Antibody Fv variants against a GntR family transcriptional regulator

Target, a GntR family transcriptional regulator: MSTQISVDLEAATAPYEQIRSQIASLINLGELVAGSKLPTVRALATDLGVAAGTVARAYKELEAEGLISSRRRAGTIVNELSEPVDAHEDLVAAVDHLWELAAAQHVDAATLKALVARRER

Starting Fv, with heavy (HC) and light (LC) chains each numbered sequentially: VH: EVQLVQSGAEVKKPGESLKISCKGSGYTFTDHWIGWVRQMPGKGLEWMGIINPSNSLTRYSPSFQGQVTISADKSITTAYLQWSSLKASDTAMYYCARGDKDGGPVVFGLWGQGTLVTVSS VL: DIVMTQTPLSSPVTLGQPASISCRSSQSLEEYEGITFYSWLQQRPGQPPRLLIYEVSNRFSGVPDRFSGSGAGTDFTLKISRVEAEDVGVYYCMQDEDLPVTFGGGTKVEIK

Predicted complex (target, then binder):
């Protein structure tokens, strides 16, 4: 889990929101399945090098969104999704193809990300 | 014995460079974040930043970003705090401290003895 | 940044009597599963700081039970039930809810 998440303290987006949105994406795309256990707040804070309260805020927001639940003995658990995971399979495939094209055309990751951002609708 | 031992006191002039050290012993150095804390004469504590010695990931306080460099050499279990050009206002006591593996990277249960840096013309 | 404001600045105390130190944060510190990310440090004269209390009320290893912490939201308190000579020093509150970590300005405890 900690290798799937990164935090940039110089970015405009607050660190807790960076954590929240990345975990939400992993859940909604099926990479963290229902019933999966998240790291403790302090363990994830140690892995990411952020304050424990930053992780705690992200977890509180994910819980408010219904994506995770806090269970006394079981810890923090990923909830069942309201929409099927496979509803995003076409989107994932399109993104994979985009990266293949970027590699073939010698476009670096920063340039590809900027291109995607520029075409936001 | 688990300890952090810092390099000795320094007397410097403005514009000079300086690198002070913090050697950890008695524990697995790469399992814990190391932080630096400044205490100006007669003042309280200021968090400067932290480093993960296992991968050199570094987090700076905004007040110190660009003012100092935090680094580590895991082969000799030593962390460093470095200035490229000292100012008189850098006169202070500097502490290194170790984060708890499970308590988060910024709650320091182990402290070095301090390094007094005096910068005067 | 979260500002931590301590009172009093100085607390002269008769040996064996209680002492109480207050700290107020500039914003409410969040509680997650009953945990608030807040600590107390002690700095004896000529020594580095040491951790006394973490998560508001949990004593760190080796800290005597005469030290106790309490509080929630914006208001936190460190109490020493019977001050001993070794308790002389400066006490700092600290939050680890957000980076940068911030400390209170300190409270000097001394024997009168």
């Amino acid at each position: 889990m900690s290798t799937q998440i990164s935090v940039d303290l110089e970015a405009a987006t607050a660190p807790y929101e960076q954590i929240r949105s990345q975990i939400a994406s992993l859940i909604n795309l099926g990479e963290l399945v229902a019933g999966s256990k998240l790291p403790t707040v302090r363990a994830l804070a140690t892995d990411l090098g952020v304050a424990a309260g930053t992780v705690a805020r992200a977890y509180k927001e994910l819980e408010a969104e219904g994506l995770i639940s806090s269970r006394r003995r079981a810890g923090t658990i990923v909830n069942e999704l309201s929409e099927p995971v496979d509803a995003h399979e076409d989107l994932v495939a399109a993104v994979d193809h985009l990266w293949e094209l970027a590699a073939a055309q010698h476009v670096d990751a920063a340039t590809l990300k900027a291109l995607v951002a520029r075409r936001e609708r | 014995e688990v300890q952090l031992v810092q390099s000795g006191a320094e007397v410097k002039k403005p514009g000079e460079s300086l690198k002070i050290s913090c050697k950890g012993s008695g524990y697995t150095f790469t399992d814990h974040w190391i932080g630096w804390v400044r205490q100006m004469p007669g003042k309280g504590l200021e968090w400067m930043g932290i480093i993960n010695p296992s991968n050199s990931l570094t987090r700076y306080s905004p007040s110190f970003q660009g003012q100092v460099t935090i680094s580590a050499d895991k082969s000799i279990t030593t962390a460093y705090l470095q200035w490229s050009s000292l100012k008189a206002s850098d006169t202070a006591m500097y502490y290194c401290a170790r984060g708890d593996k499970d308590g988060g990277p910024v709650v320091f249960g182990l402290w070095g003895q301090g390094t007094l840096v005096t910068v005067s013309s | 940044d979260i500002v931590m404001t301590q009172t009093p600045l100085s607390s002269p105390v008769t040996l064996g009597q209680p002492a109480s130190i207050s700290c107020r944060s500039s914003q409410s510190l969040e509680e997650y599963e009953g945990i608030t990310f807040y600590s107390w440090l002690q700095q004896r004269p000529g020594q580095p700081p040491r951790l006394l209390i973490y998560e508001v009320s949990n004593r760190f290893s080796g800290v005597p039970d005469r030290f106790s912490g309490s509080g929630a939201g914006t208001d936190f308190t460190l109490k020493i039930s019977r001050v001993e000579a070794e308790d002389v020093g400066v006490y700092y509150c600290m939050q680890d809810e957000d980076l940068p970590v911030t400390f209170g300005g300190g409270t000097k405890v001394e024997i009168k």

All structures and binding outcomes here were predicted by modeling, not measured.

The first variant changed LC Asp96 to Asn in CDR-L3, where the Asp backbone had hydrogen-bonded to the backbones of target Ala52 and Gly53. By the model's reckoning, it was a stronger binder than the start, and it became the working design. Asn kept only the Gly53 bond, so the contacts did not explain the gain.

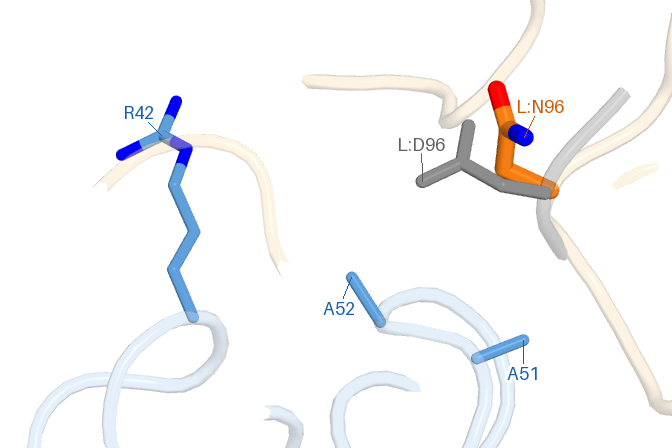
LC Asp96 (gray) to Asn (orange), with target Arg42, Ala51 and Ala52 in blue. Throughout, dashed lines are the polar contacts of just the one model drawn; only those that persist from model to model count as bonds in the text.

LC Leu99 to Glu replaced a CDR-L3 side chain that lay against target Val50 and Ala51. This amounted to a large downgrade in predicted binding. The model could not place the variant reliably, perhaps because a carboxylate is costly to bury against nonpolar residues.

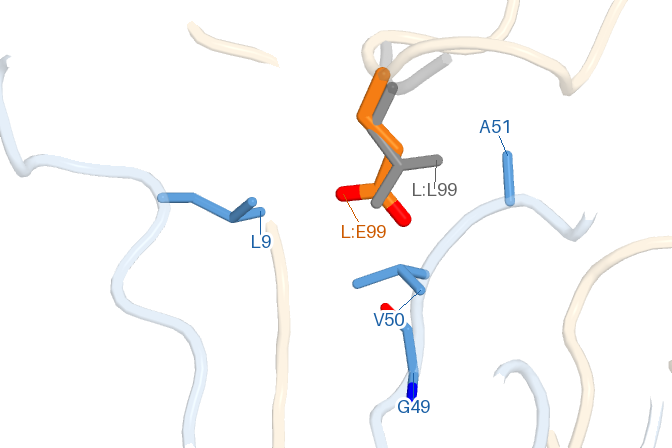
LC Leu99 to Glu, overlaid on the earlier pose, with target Leu9, Val50 and Ala51.

HC Trp33 to Leu altered CDR-H1, where Trp had covered target Thr46, Leu48 and Gly49 and hydrogen-bonded to the Thr46 backbone. As a result, predicted affinity fell sharply. No dependable complex emerged. Leu has neither the broad ring nor its NH donor, and either loss could have mattered.

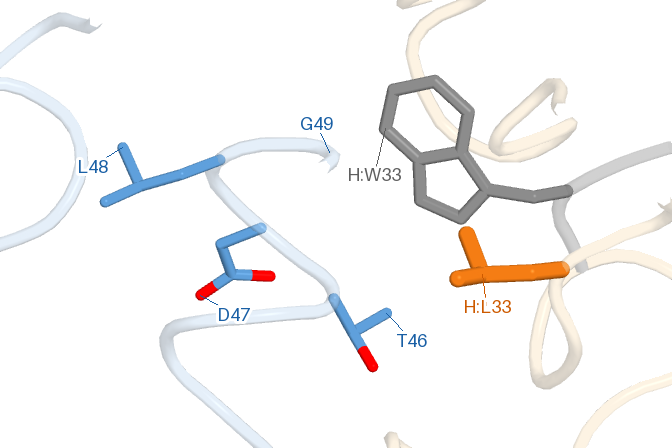
HC Trp33 to Leu, beside target Thr46 through Gly49.

LC Tyr32 to Ile replaced a CDR-L1 residue that touched target Val41, Ala56, Tyr59 and Lys60 and hydrogen-bonded to Ser70 and Thr76. Against the working design, the variant lost heavily on computed affinity. Its binding orientation was uncertain. Ile, shorter and without a hydroxyl, probably could not span both the nonpolar surface and the polar partners.

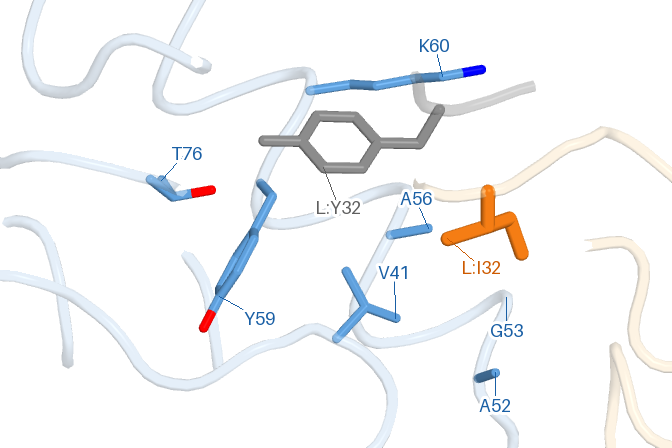
LC Tyr32 to Ile, among target Val41, Ala56, Tyr59, Lys60 and Thr76.

HC Gly103 to Leu added a side chain where CDR-H3 only grazed target Arg42. The model judged this a stronger binder than the working design, and the change was kept. Leu only brushed target Arg42 and Ala52, while HC Asp102 lost its backbone bond to Arg42. The contacts offered no clear reason, though replacing Gly may have steadied the loop.

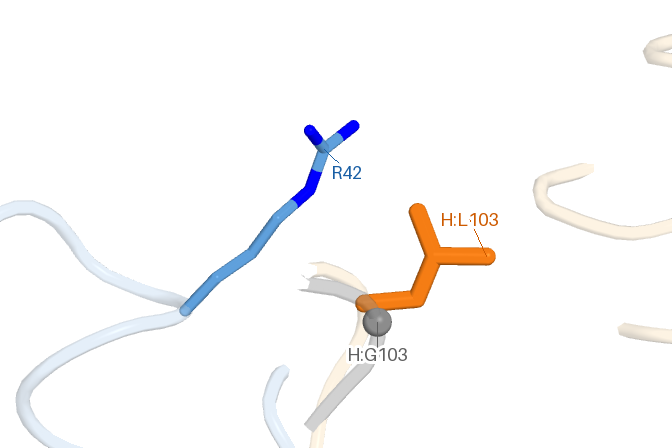
HC Gly103 to Leu, near target Arg42.

LC Leu99 to Ser shortened a side chain that now rested on target Leu9 and Val50. The change counted as a downgrade to predicted binding. Ser retained only Leu9, and HC Arg59 lost its contact with target Leu9 and its bond to Gly49. Together with the Glu result, this suggested a need for nonpolar bulk, with a small polar group less damaging than a negative charge.

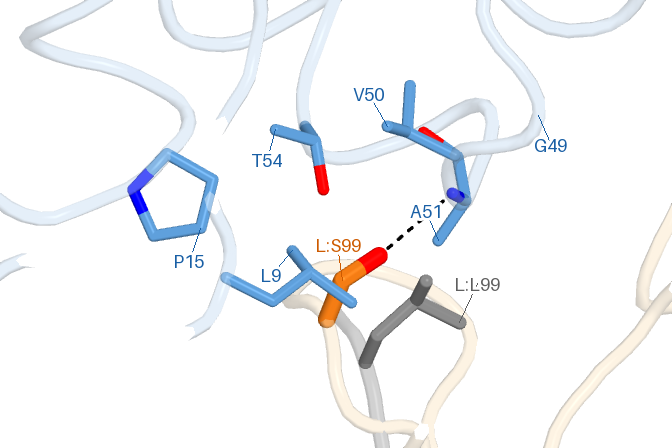
LC Leu99 to Ser, with target Leu9, Val50 and Ala51.

HC Arg59 to Ser replaced a CDR-H2 residue that hydrogen-bonded to the backbones of target Val7, Leu48 and Gly49 and leaned on Val7 and Leu9. With this change, modeled affinity dropped steeply. No convincing placement was found. Ser was probably too short to bridge the separate target segments that Arg reached with its long, donor-rich side chain.

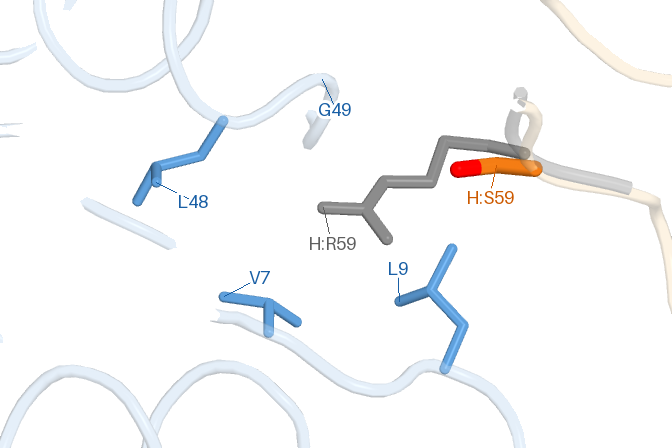
HC Arg59 to Ser, with target Val7, Leu9, Leu48 and Gly49.

LC Phe37 to Ala removed a CDR-L1 ring lying across target Ala52, Gly53 and Ala56. The variant trailed the working design by a wide margin in predicted affinity. Ala scarcely reached Gly53. These small target residues leave a shallow helix face, which likely needed a large partner to cover it.

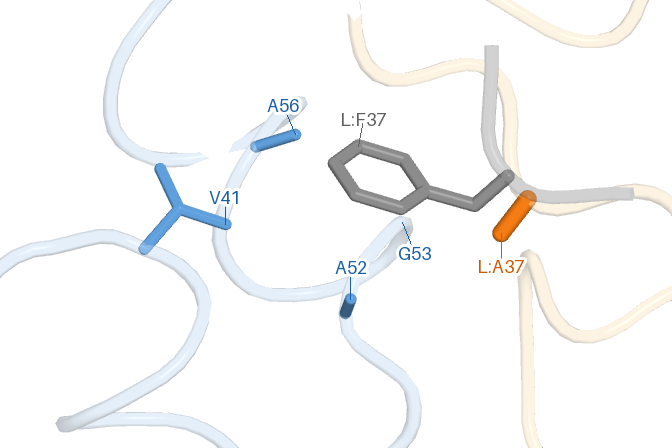
LC Phe37 to Ala, facing target Val41, Ala52, Gly53 and Ala56.

LC Glu30 to Leu changed a CDR-L1 residue that formed a salt bridge with target Lys60. According to the model, this variant bound more strongly, and it became the working design. Leu settled against target Ala56, Arg57 and Lys60, and LC Tyr32 gained a hydrogen bond to target Glu63. Arg and Lys have long hydrocarbon stems, and covering them may have been worth more than the ion pair.

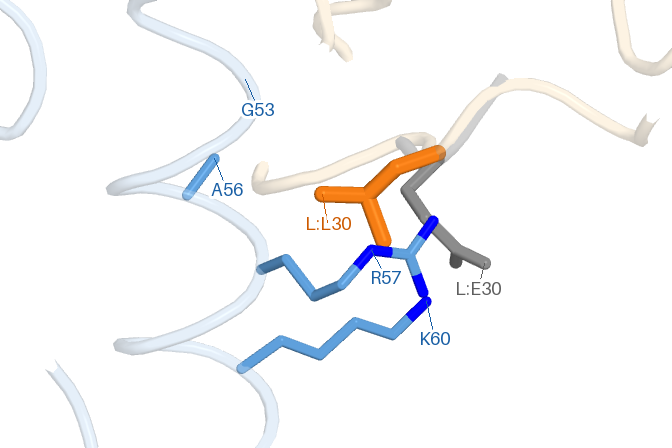
LC Glu30 to Leu, with target Ala56, Arg57 and Lys60.

HC Gly104 to Gln and LC Leu30 to Trp came together. Gly had made faint contact with target Thr46, while Leu lay on Ala56, Arg57 and Lys60. The pair was a major downgrade to expected binding. The model settled on no trustworthy arrangement. Added bulk could have crowded either site, but neither change could be blamed separately.

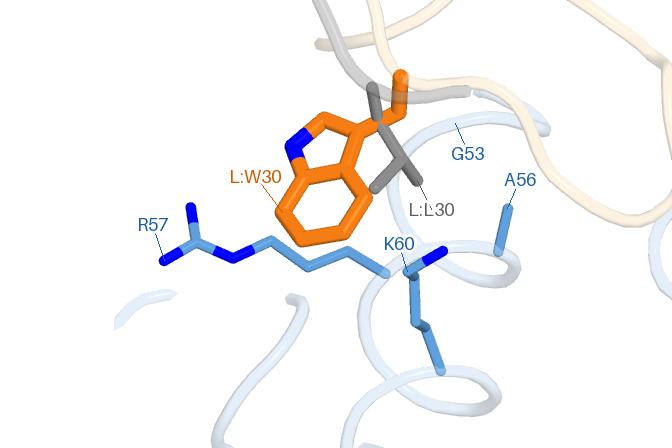
LC Leu30 to Trp, with target Gly53, Ala56, Arg57 and Lys60.

LC Phe37 to Ile revisited the ring over target Ala52, Gly53 and Ala56. Computed affinity decreased greatly as a result. Ile held only Ala52. Since Ala had also fared badly, nonpolar character alone seemed insufficient, and the flat ring probably fitted this helix better than a branched chain.

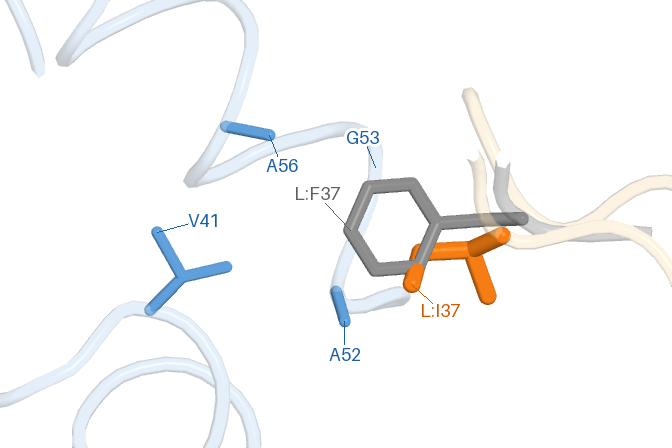
LC Phe37 to Ile, facing target Val41, Ala52, Gly53 and Ala56.

LC Glu97 to Thr altered a CDR-L3 residue that bonded through its backbone to target Thr54 and formed a salt bridge with Arg57. The variant roughly tied the working design on predicted affinity and was not kept. Thr preserved the backbone-to-backbone bond without the salt bridge, suggesting that Glu's charge added little here.

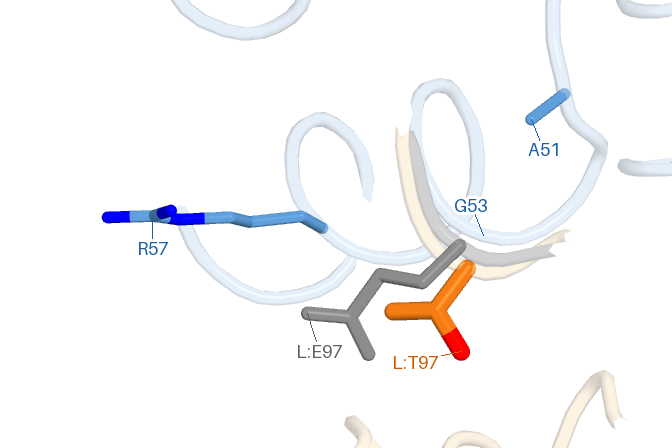
LC Glu97 to Thr, near target Ala51, Gly53 and Arg57.

HC Pro105 to Ser replaced a CDR-H3 ring nestled against target Ala45, Thr46 and Gly49. By the model's estimate, this was a far weaker binder than the working design. Ser kept Gly49 and hydrogen-bonded to the target Val50 backbone. That bond apparently could not repay the lost packing, or perhaps the lost rigidity.

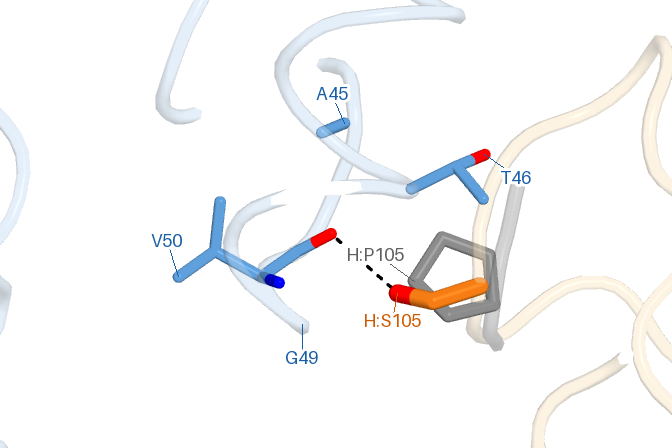
HC Pro105 to Ser, with target Ala45, Thr46, Gly49 and Val50.

HC Asp102 to Gly removed a CDR-H3 side chain at a position that skimmed target Arg42. The change was about neutral for modeled binding and was not carried forward. Gly made similarly slight contact, so the Asp side chain probably contributed little.

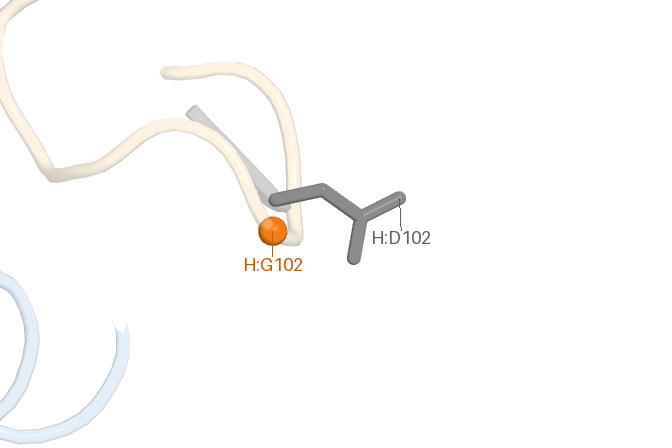
HC Asp102 to Gly, with no target residue near enough to show.

LC Asn96 to Asp, restoring the starting residue, was paired with LC Glu97 to Asp. The old residues had made backbone bonds to target Gly53 and Thr54, respectively, and Glu had paired with Arg57. With both changes, predicted affinity increased, and both entered the working design. The backbone-to-backbone bonds and salt bridge persisted. LC Asp98 gained a hydrogen bond to target Thr54, HC Leu103 closed onto target Arg42, and LC Phe37 reached target Val41. The loop may have seated better, but neither change could be credited alone, particularly as Asn96 had earlier outranked Asp.

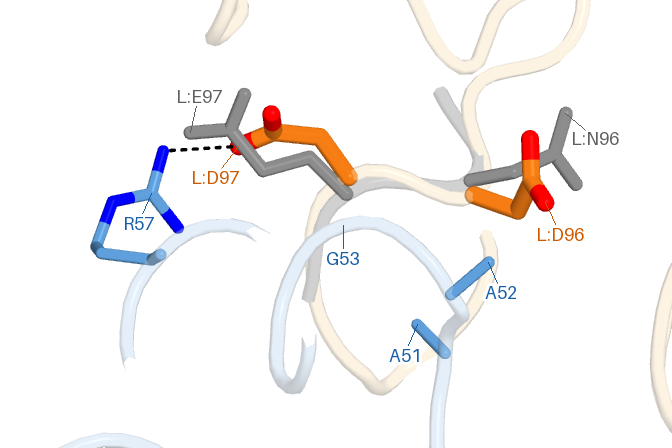
LC Asn96 to Asp and LC Glu97 to Asp, with target Ala51, Ala52, Gly53 and Arg57.

HC Pro105 to Tyr put an aromatic residue where Pro met target Ala45, Thr46 and Gly49. Against the working design, the variant lost badly on predicted affinity. Tyr kept those contacts and added bonds to the target Gly49 and Val50 backbones, but HC Trp33, Ile50 and Arg59 lost interactions with target Leu48, Gly49 and Val7, respectively. The larger ring likely made its contacts at its neighbors' expense.

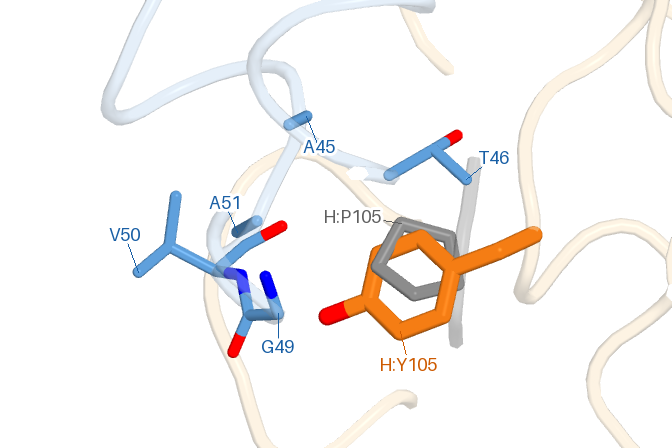
HC Pro105 to Tyr, with target Ala45, Thr46, Gly49 and Val50.

The best design overall differed from the start by HC Gly103 to Leu, LC Glu30 to Leu and LC Glu97 to Asp. It was predicted to bind far better than the start, and its interface was modeled with confidence.

Final sequence: VH: EVQLVQSGAEVKKPGESLKISCKGSGYTFTDHWIGWVRQMPGKGLEWMGIINPSNSLTRYSPSFQGQVTISADKSITTAYLQWSSLKASDTAMYYCARGDKDLGPVVFGLWGQGTLVTVSS VL: DIVMTQTPLSSPVTLGQPASISCRSSQSLLEYEGITFYSWLQQRPGQPPRLLIYEVSNRFSGVPDRFSGSGAGTDFTLKISRVEAEDVGVYYCMQDDDLPVTFGGGTKVEIK

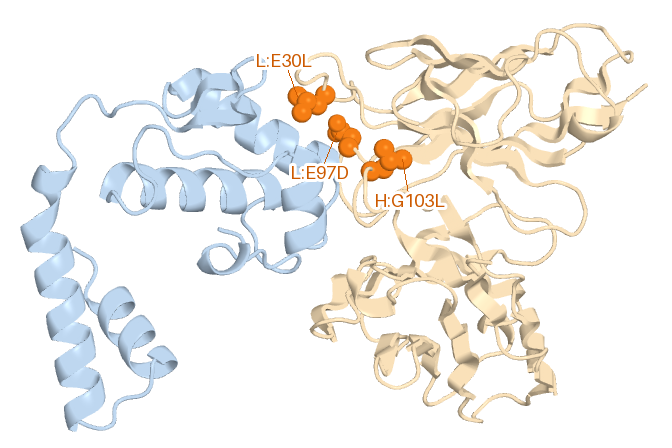
The final complex, with the target pale blue, the binder pale orange and side chains that differ from the start as orange spheres.

Overall, the predictions favored a binder that fitted closely over the target's small residues from Ala45 to Ala56 and hydrogen-bonded to the exposed backbone. On the heavy chain, that meant the broad ring and donor of HC Trp33, the long reach of HC Arg59 and the compact HC Pro105. On the light chain, it meant a hydroxyl-bearing aromatic at LC 32, a flat ring at LC 37 and nonpolar Leu at LC 99. The model also preferred Leu at LC 30, along target Arg57 and Lys60, Leu at HC 103, near target Arg42, and Asp at LC 96 and 97 as a pair. It tolerated Thr at LC 97 and Gly at HC 102.

The predictions disfavored trading those aromatics for aliphatic residues, shortening HC Arg59, making LC 99 polar or acidic, and enlarging HC 104 and LC 30 together. They also disfavored Ser or Tyr at HC 105, where new hydrogen bonds appeared to be worth less than the fit they disturbed.